Q: The target is an RNA-binding S4 domain-containing protein from the FCB group: MMRLDLYLKRCCLTKQRSEAKRACDNGIVEVDGQTAKAGRPVKVGQRLSISFLDQYLEVEITGLPMRNVSKTDARTYYEILRDDEREATDF

The starting nanobody, numbered sequentially along its chain, is: QVQLVESGGGSVQAGGSLRLSCAASGQLSRIYVMGWFRQAPGKEREGVAALDTIFGRTYYADSVKGRFTVSLDNAKNTVYLQMNSLKPEDTALYYCAARYYDRSTELREEDFKYWGQGTQVTVSA

The predicted pose of the binder on its target:
């Protein structure tokens, strides 16, 4: 099993681990429909969602990268279930 | 708990440039969005630009796209608004504002909890 923040960083779902931690602390990341802390262990088969201001992204974990990987290779470790554009720009 | 102080306003001729700064202090760990609003005389306050402080994503009103750029210096906790190709209709009192994450997908004025005092920008023909 792997920490959520490390998974997010290694899968290039966040640029840095500190971004992953702040996102988790602010309730932006869910695992299997529950808000999750940065240190939560994740495993294959779980669903992750990230509620960006302009995008809702939901993926299924299909593997756990044991080292840093390229963004292209990172795509092999999850399957996109939803990728919805949100209207965040209406002032 | 959060204080925002704007600076950098002034007078400039049409076509000119200005950079506004917004220094943030206090309890910043939960601030998710920082942005800029403006209010021209006789008009309602409107959104200009905003920045997601976690992921760095930026948002702009249509009237300023391509001319204004919002950015963040995390080391200084300062948000900037670079305003290029200024027009007389950009004349307004510019406010820095900040909000927590609250699941809203809109950048409406009522969603922002913290506000600066405003800095005046005047663009002459």
């Amino acid at each position: 099993m792997m920490r959520l923040d490390l998974y997010l960083k290694r899968c290039c779902l966040t640029k840095q681990r500190s971004e992953a931690k702040r996102a988790c602390d602010n309730g932006i990341v869910e695992v299997d429909g529950q808000t999750a802390k940065a240190g939560r262990p994740v495993k294959v088969g779980q669903r992750l969602s990230i509620s960006f201001l302009d995008q809702y992204l939901e993926v299924e974990i299909t593997g756990l990268p044991m080292r840093n990987v390229s963004k292209t290779d990172a795509r092999t470790y999850y399957e996109i279930l939803r990728d919805d554009e949100r209207e965040a720009t209406d002032f | 708990q959060v204080q925002l102080v704007e600076s950098g306003g002034g007078s400039v001729q049409a076509g000119g440039s200005l950079r506004l700064s917004c220094a943030a202090s206090g309890q910043l760990s939960r601030i998710y969005v920082m942005g800029w609003f403006r209010q021209a005389p006789g008009k309602e306050r409107e959104g200009v630009a905003a920045l997601d402080t976690i992921f760095g994503r930026t948002y702009y009103a249509d009237s300023v796209k391509g001319r204004f750029t919002v950015s963040l210096d995390n080391a200084k906790n300062t948000v900037y608004l670079q305003m290029n190709s200024l027009k007389p209709e950009d004349t307004a009192l510019y406010y820095c504002a900040a909000r927590y994450y609250d699941r809203s997908t809109e950048l409406r004025e009522e969603d922002f909890k913290y506000w600066g005092q405003g800095t005046q920008v005047t663009v002459s023909a």

All structures and binding effects here are model predictions, not experimental findings.

Judge the first trial, A to L at binder position 50 with Y to A at 101: does binding drop?

A: No, predicted binding climbs sharply. In CDR2, A50 touches only the target's F91, while leucine reaches both F91 and L53, plausibly filling hydrophobic space. In CDR3, Y101 lies against the target's I28, whereas alanine meets N26. Neither edit can take sole credit, and both carry forward into the reference, the best design so far.

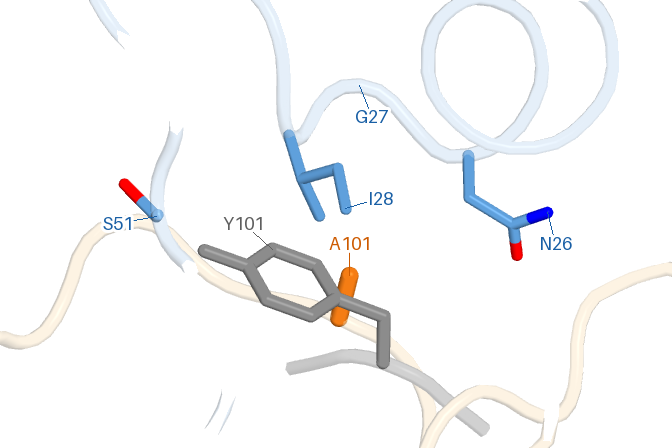
Y to A at 101 near target N26, I28 and S51, with the old side chain gray, the new one orange and target residues blue. Throughout, dashed lines are the polar contacts of just the one model drawn; some don't hold up in repeat predictions, and the text doesn't count them.

Q: Claim: I to T at position 54 makes a better binder than the reference. Agree or disagree?

A: Disagree; it is predicted to bind far worse. This CDR2 isoleucine rests against the target's E19, R22 and N26. Threonine hydrogen-bonds to N26 and R22 and touches A23 and I28, but leaves E19, while the binder's Y32 loses its bond to the target's L53 backbone. New polar bonds apparently cannot replace the larger nonpolar side chain.

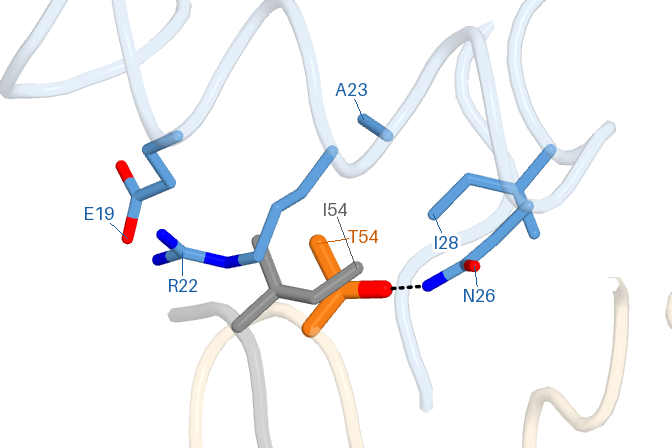
I to T at 54, with target E19, R22, A23, N26 and I28.

Q: I'm deciding whether to order Y to M at position 32 with S to N at 104. Does it bind better or worse?

A: Worse; predicted binding drops. Y32 in CDR1 touches the target's I28 and hydrogen-bonds to the backbone of S51 and L53. Methionine keeps I28 but, lacking a hydroxyl, loses both bonds. Position 104 in CDR3 retains its backbone bond to the target's R86, so the tyrosine is the likelier loss, though it is not tested alone.

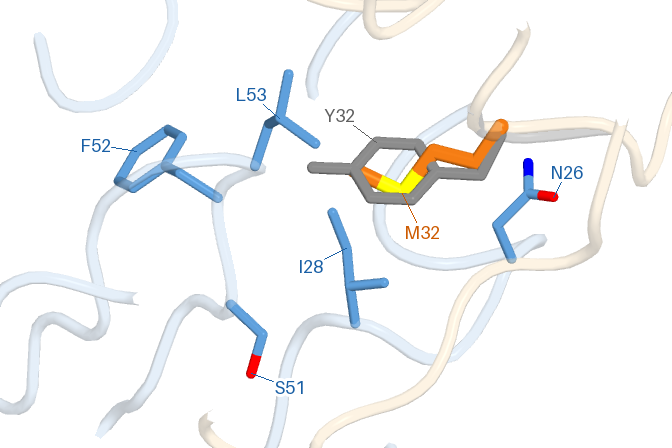
Y to M at 32, with target N26, I28, S51, F52 and L53.

Q: I need a binder at least as good as the reference. Does T to D at position 53 with I to K at 54 clear that bar?

A: No, it falls far short in the prediction. In the reference, the binder's T53 backbone bonds to the target's R22, and I54 lies along that helix. The variant cannot be placed reliably, so its contacts are unknown. Two new charges may disrupt the fit, particularly a lysine near R22.

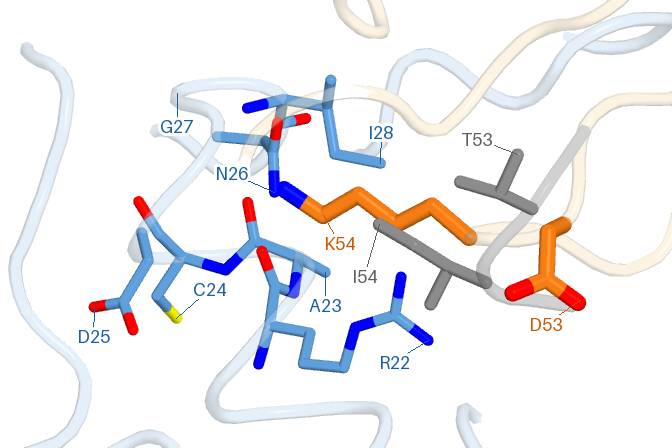
T to D at 53 and I to K at 54, laid onto the earlier design's pose beside target R22 through I28.

Q: Suppose L to A at position 51 were present. Would this become a poorer binder?

A: No, a better one, by prediction. Both side chains only graze the target's L53, and the binder's Y32 loses its bond to the target's S51, so the contacts do not explain the gain. A smaller residue may let CDR2 settle more comfortably. This design becomes the reference.

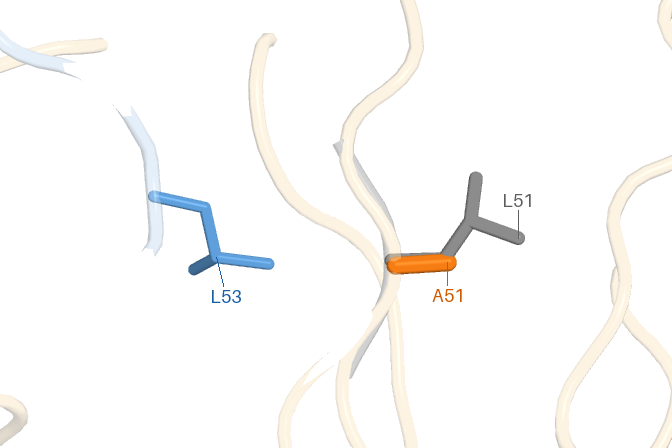
L to A at 51, with target L53.

Q: Judge R to K at position 30 with Y to F at 59: does binding drop?

A: No, predicted binding holds steady, and the reference stays. R30 in CDR1 skims the target's D25 and N26, while lysine bonds to the D25 backbone. In CDR2, phenylalanine keeps tyrosine's contacts with the target's L53, A88 and F91, suggesting that the ring matters more than the hydroxyl.

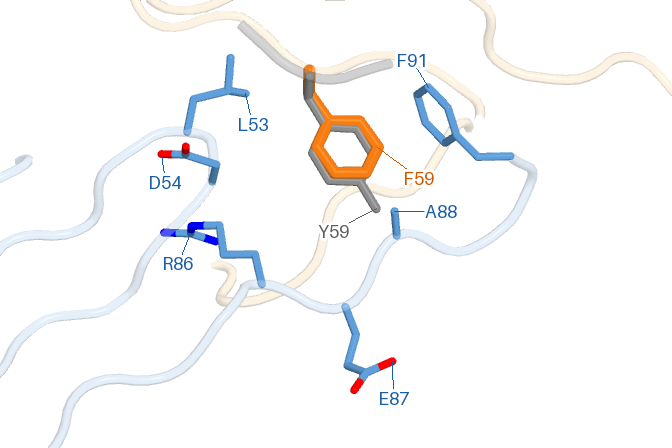
Y to F at 59, with target residues including L53, A88 and F91.

Q: Claim: R to G at position 30 with A to L at 51 beats the reference. Agree or disagree?

A: Disagree; modelled binding is worse. Both positions remain at the fringe of the interface, but the binder's Y59 loses the target's L53, and framework residue A61 loses F91. The decline fits the earlier preference for alanine over leucine at 51, although glycine may contribute.

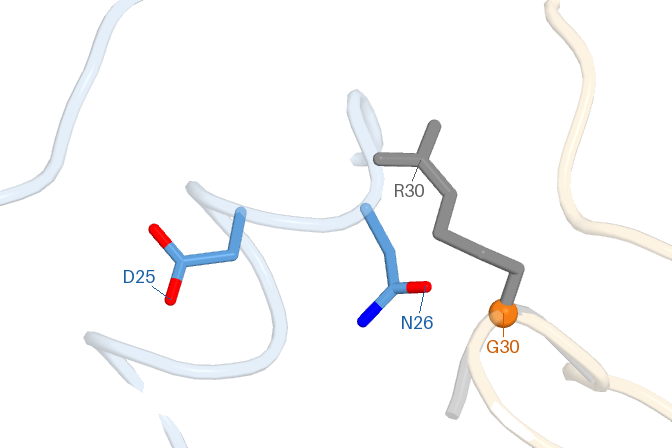
R to G at 30, with target D25 and N26.

Q: Before I order it, does R to T at position 30 with A to P at 51 bind better or worse?

A: Much worse, the prediction says. Neither position has much contact before or after, yet the binder's L50 and A61 lose the target's L53 and F91, respectively. Proline restricts the backbone and cannot donate a backbone hydrogen bond, so it may distort the start of CDR2. Its effect is not separated from threonine's.

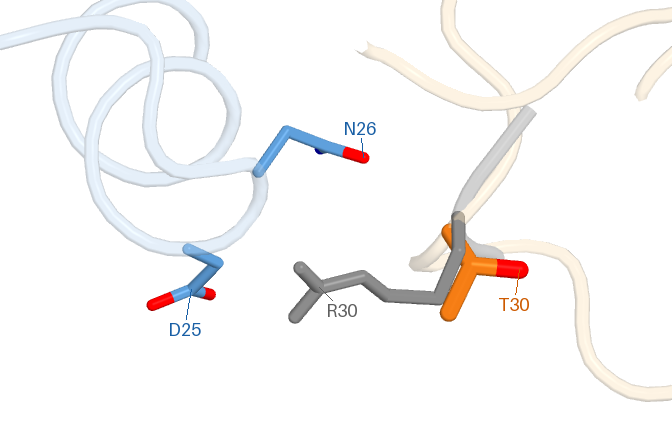
R to T at 30, with target D25 and N26.

Q: Is T to S at position 58 at least as good as the reference?

A: Yes, it is predicted to match, without replacing it. Either residue at this CDR2 position just brushes the target's L53 and D54, so threonine's extra methyl seems to contribute little.

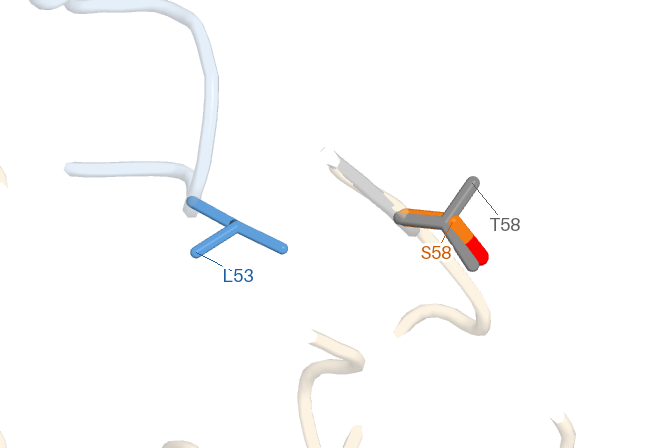
T to S at 58, with target L53.

Q: Suppose T to M at position 53 were present. Would the binder be poorer?

A: Yes, poorer in the model. The backbone bond to the target's R22 survives and no contact is lost, leaving the decline unexplained. Perhaps the short, polar threonine supports the loop's shape better.

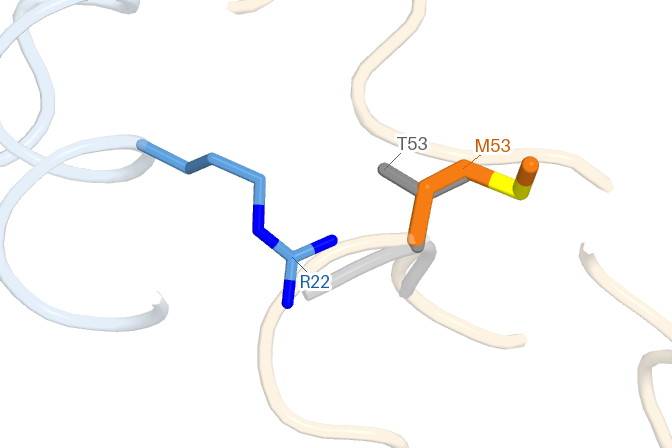
T to M at 53, with target R22.

Q: Judge T to I at position 53 with L to T at 107: does binding drop?

A: Yes, it is predicted to drop. Isoleucine loses position 53's backbone bond to the target's R22. In CDR3, L107 lies against the target's R86 and pairs backbones with E87; threonine keeps that pairing and adds one with T89, but trades R86 for A88. The binder's D52 and R57 also lose the target's L53. Either edit could be responsible.

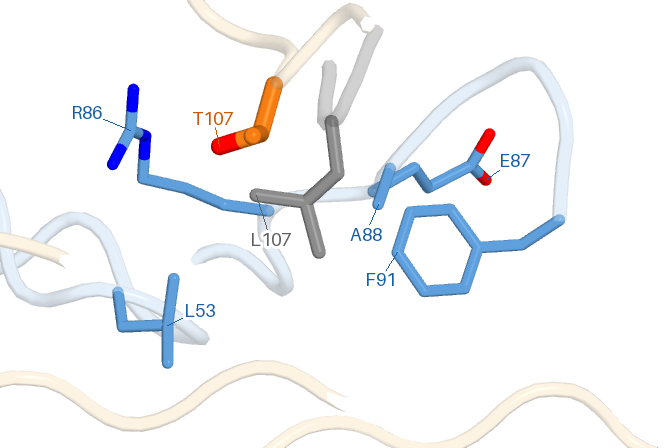
L to T at 107, with target L53, R86, E87, A88 and F91.

Q: Claim: A to G at position 51 improves on the reference. Agree or disagree?

A: Disagree; predicted binding is about equal, so alanine stays. Glycine likewise hardly meets the target's L53, and the binder's Y59 loses that residue at no evident cost. Small size seems to be what suits this position.

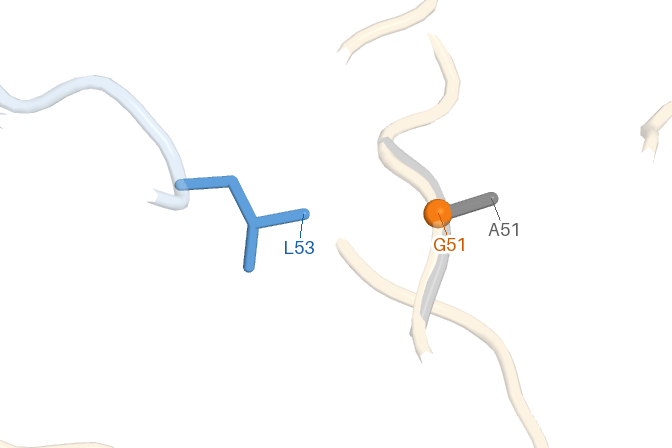
A to G at 51, with target L53.

Q: I'm considering ordering F to W at position 55. Better or worse?

A: Worse; computed binding falls. F55 in CDR2 nestles among the target's T14, E19, A23 and F52. Tryptophan keeps these and adds I28, but the binder's R57 loses the target's L53 and A61 loses F91. The larger ring may nudge the binder out of its fit elsewhere.

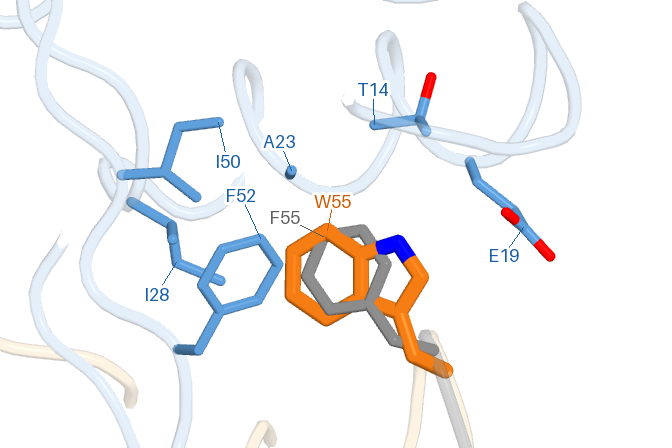
F to W at 55, with target T14, E19, A23, I28, I50 and F52.

Q: Does R to N at position 30 with R to K at 103 at least equal the reference?

A: Yes, it matches in the prediction, and the reference stands. Asparagine stays as peripheral to the target's D25 and N26 as arginine is. In CDR3, lysine preserves arginine's contact and salt bridge with the target's E30, so either positive side chain appears to serve.

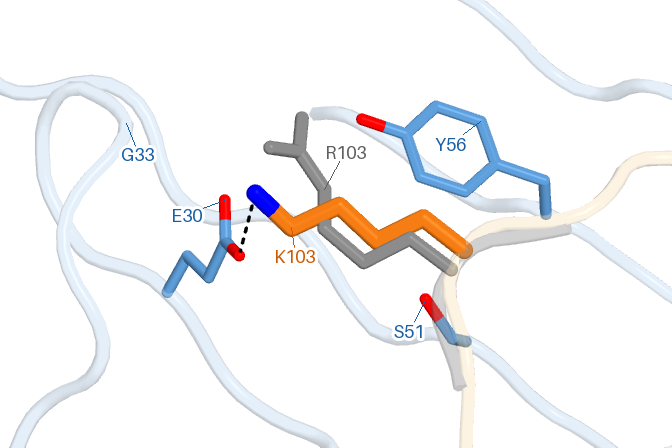
R to K at 103, with target E30, G33, S51 and Y56.

Q: Suppose R to L at position 57 and S to T at 104 were present. Would binding be poorer?

A: Yes, it is expected to be poorer. R57 in CDR2 lies against the target's F52 and L53, forms a salt bridge with D54 and hydrogen-bonds to Q55. Leucine keeps only the nonpolar contacts. Position 104 still bonds to the target's R86 through its backbone, which points to arginine's lost polar links without proving them the cause.

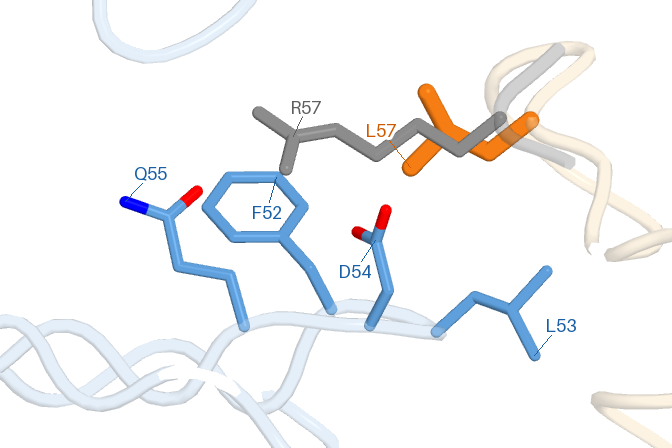
R to L at 57, with target F52, L53, D54 and Q55.

Q: Judge E to A at position 106: does binding drop?

A: No, modelled binding holds, so the reference is unchanged. Both residues at this CDR3 position only skirt the target's R86, E87 and T89. The salt bridge from the binder's D102 to R86 disappears, as in several other neutral trials, suggesting it is dispensable.

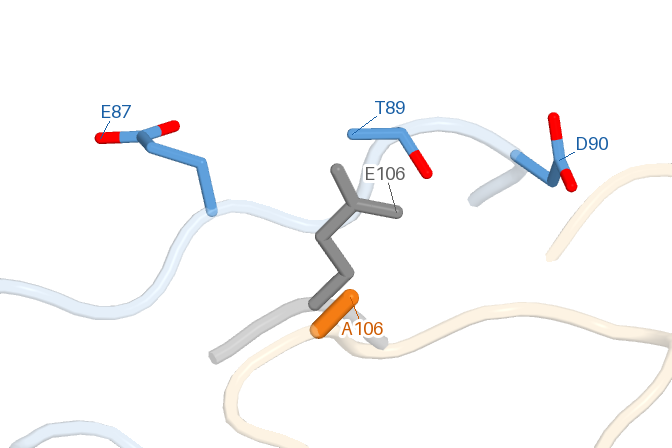
E to A at 106, with target E87, T89 and D90.

Q: Claim: R to H at position 30 binds better than the reference. Agree or disagree?

A: Disagree; the prediction is about equal. Histidine, like arginine, makes only glancing contact with the target's D25 and N26, so the long positive side chain seems unnecessary.

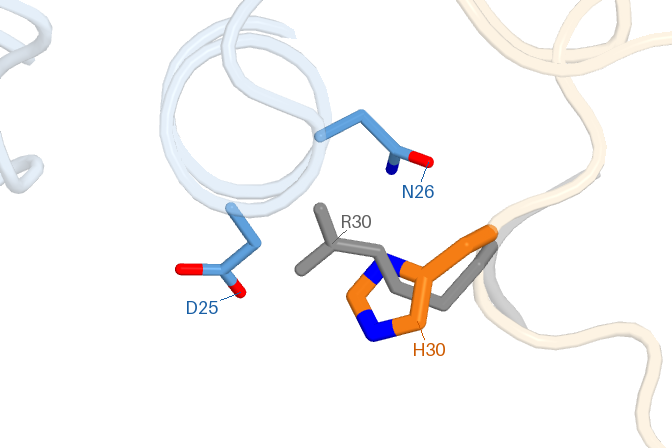
R to H at 30, with target D25 and N26.

Q: Which design is best overall?

A: The one carrying A to L at 50, L to A at 51 and Y to A at 101. It is predicted to bind far better than the start, with a confidently modelled interface: QVQLVESGGGSVQAGGSLRLSCAASGQLSRIYVMGWFRQAPGKEREGVALADTIFGRTYYADSVKGRFTVSLDNAKNTVYLQMNSLKPEDTALYYCAARYADRSTELREEDFKYWGQGTQVTVSA

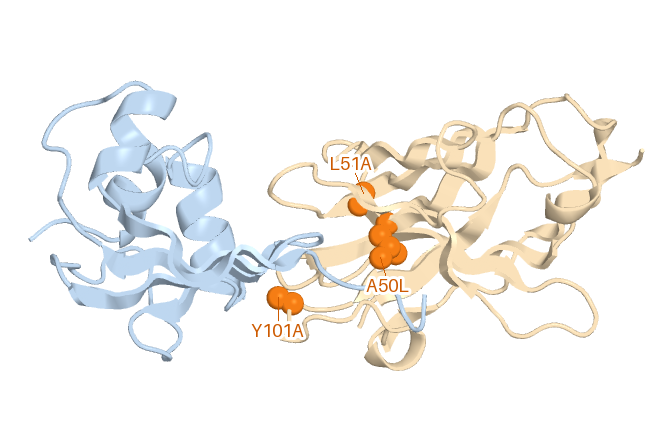
The whole final complex, target pale blue and binder pale orange, with side chains that differ from the start as orange spheres.

Q: What does this target want from a binder?

A: The predictions favor nonpolar cover for the target's L53 and F91, supplied by leucine at binder position 50 and an aromatic ring at 59. Against the target's helix, they favor isoleucine at 54 and phenylalanine at 55, supported by threonine at 53 and a small residue at 51.

With less certainty, because the edits come in pairs, they favor tyrosine at 32 bonding to the target's backbone, arginine at 57 reaching D54 and Q55, and alanine at 101. Positive charge at 103 complements the target's E30, while CDR3 backbone bonds hold R86 and E87. Binder positions 30, 58 and 106 tolerate some change.

The predictions disfavor leucine at 51, methionine at 53, threonine at 54, tryptophan at 55, paired charges at 53 and 54, and probably proline at 51. Extra contacts at one position do not ensure better predicted binding when the fit suffers elsewhere.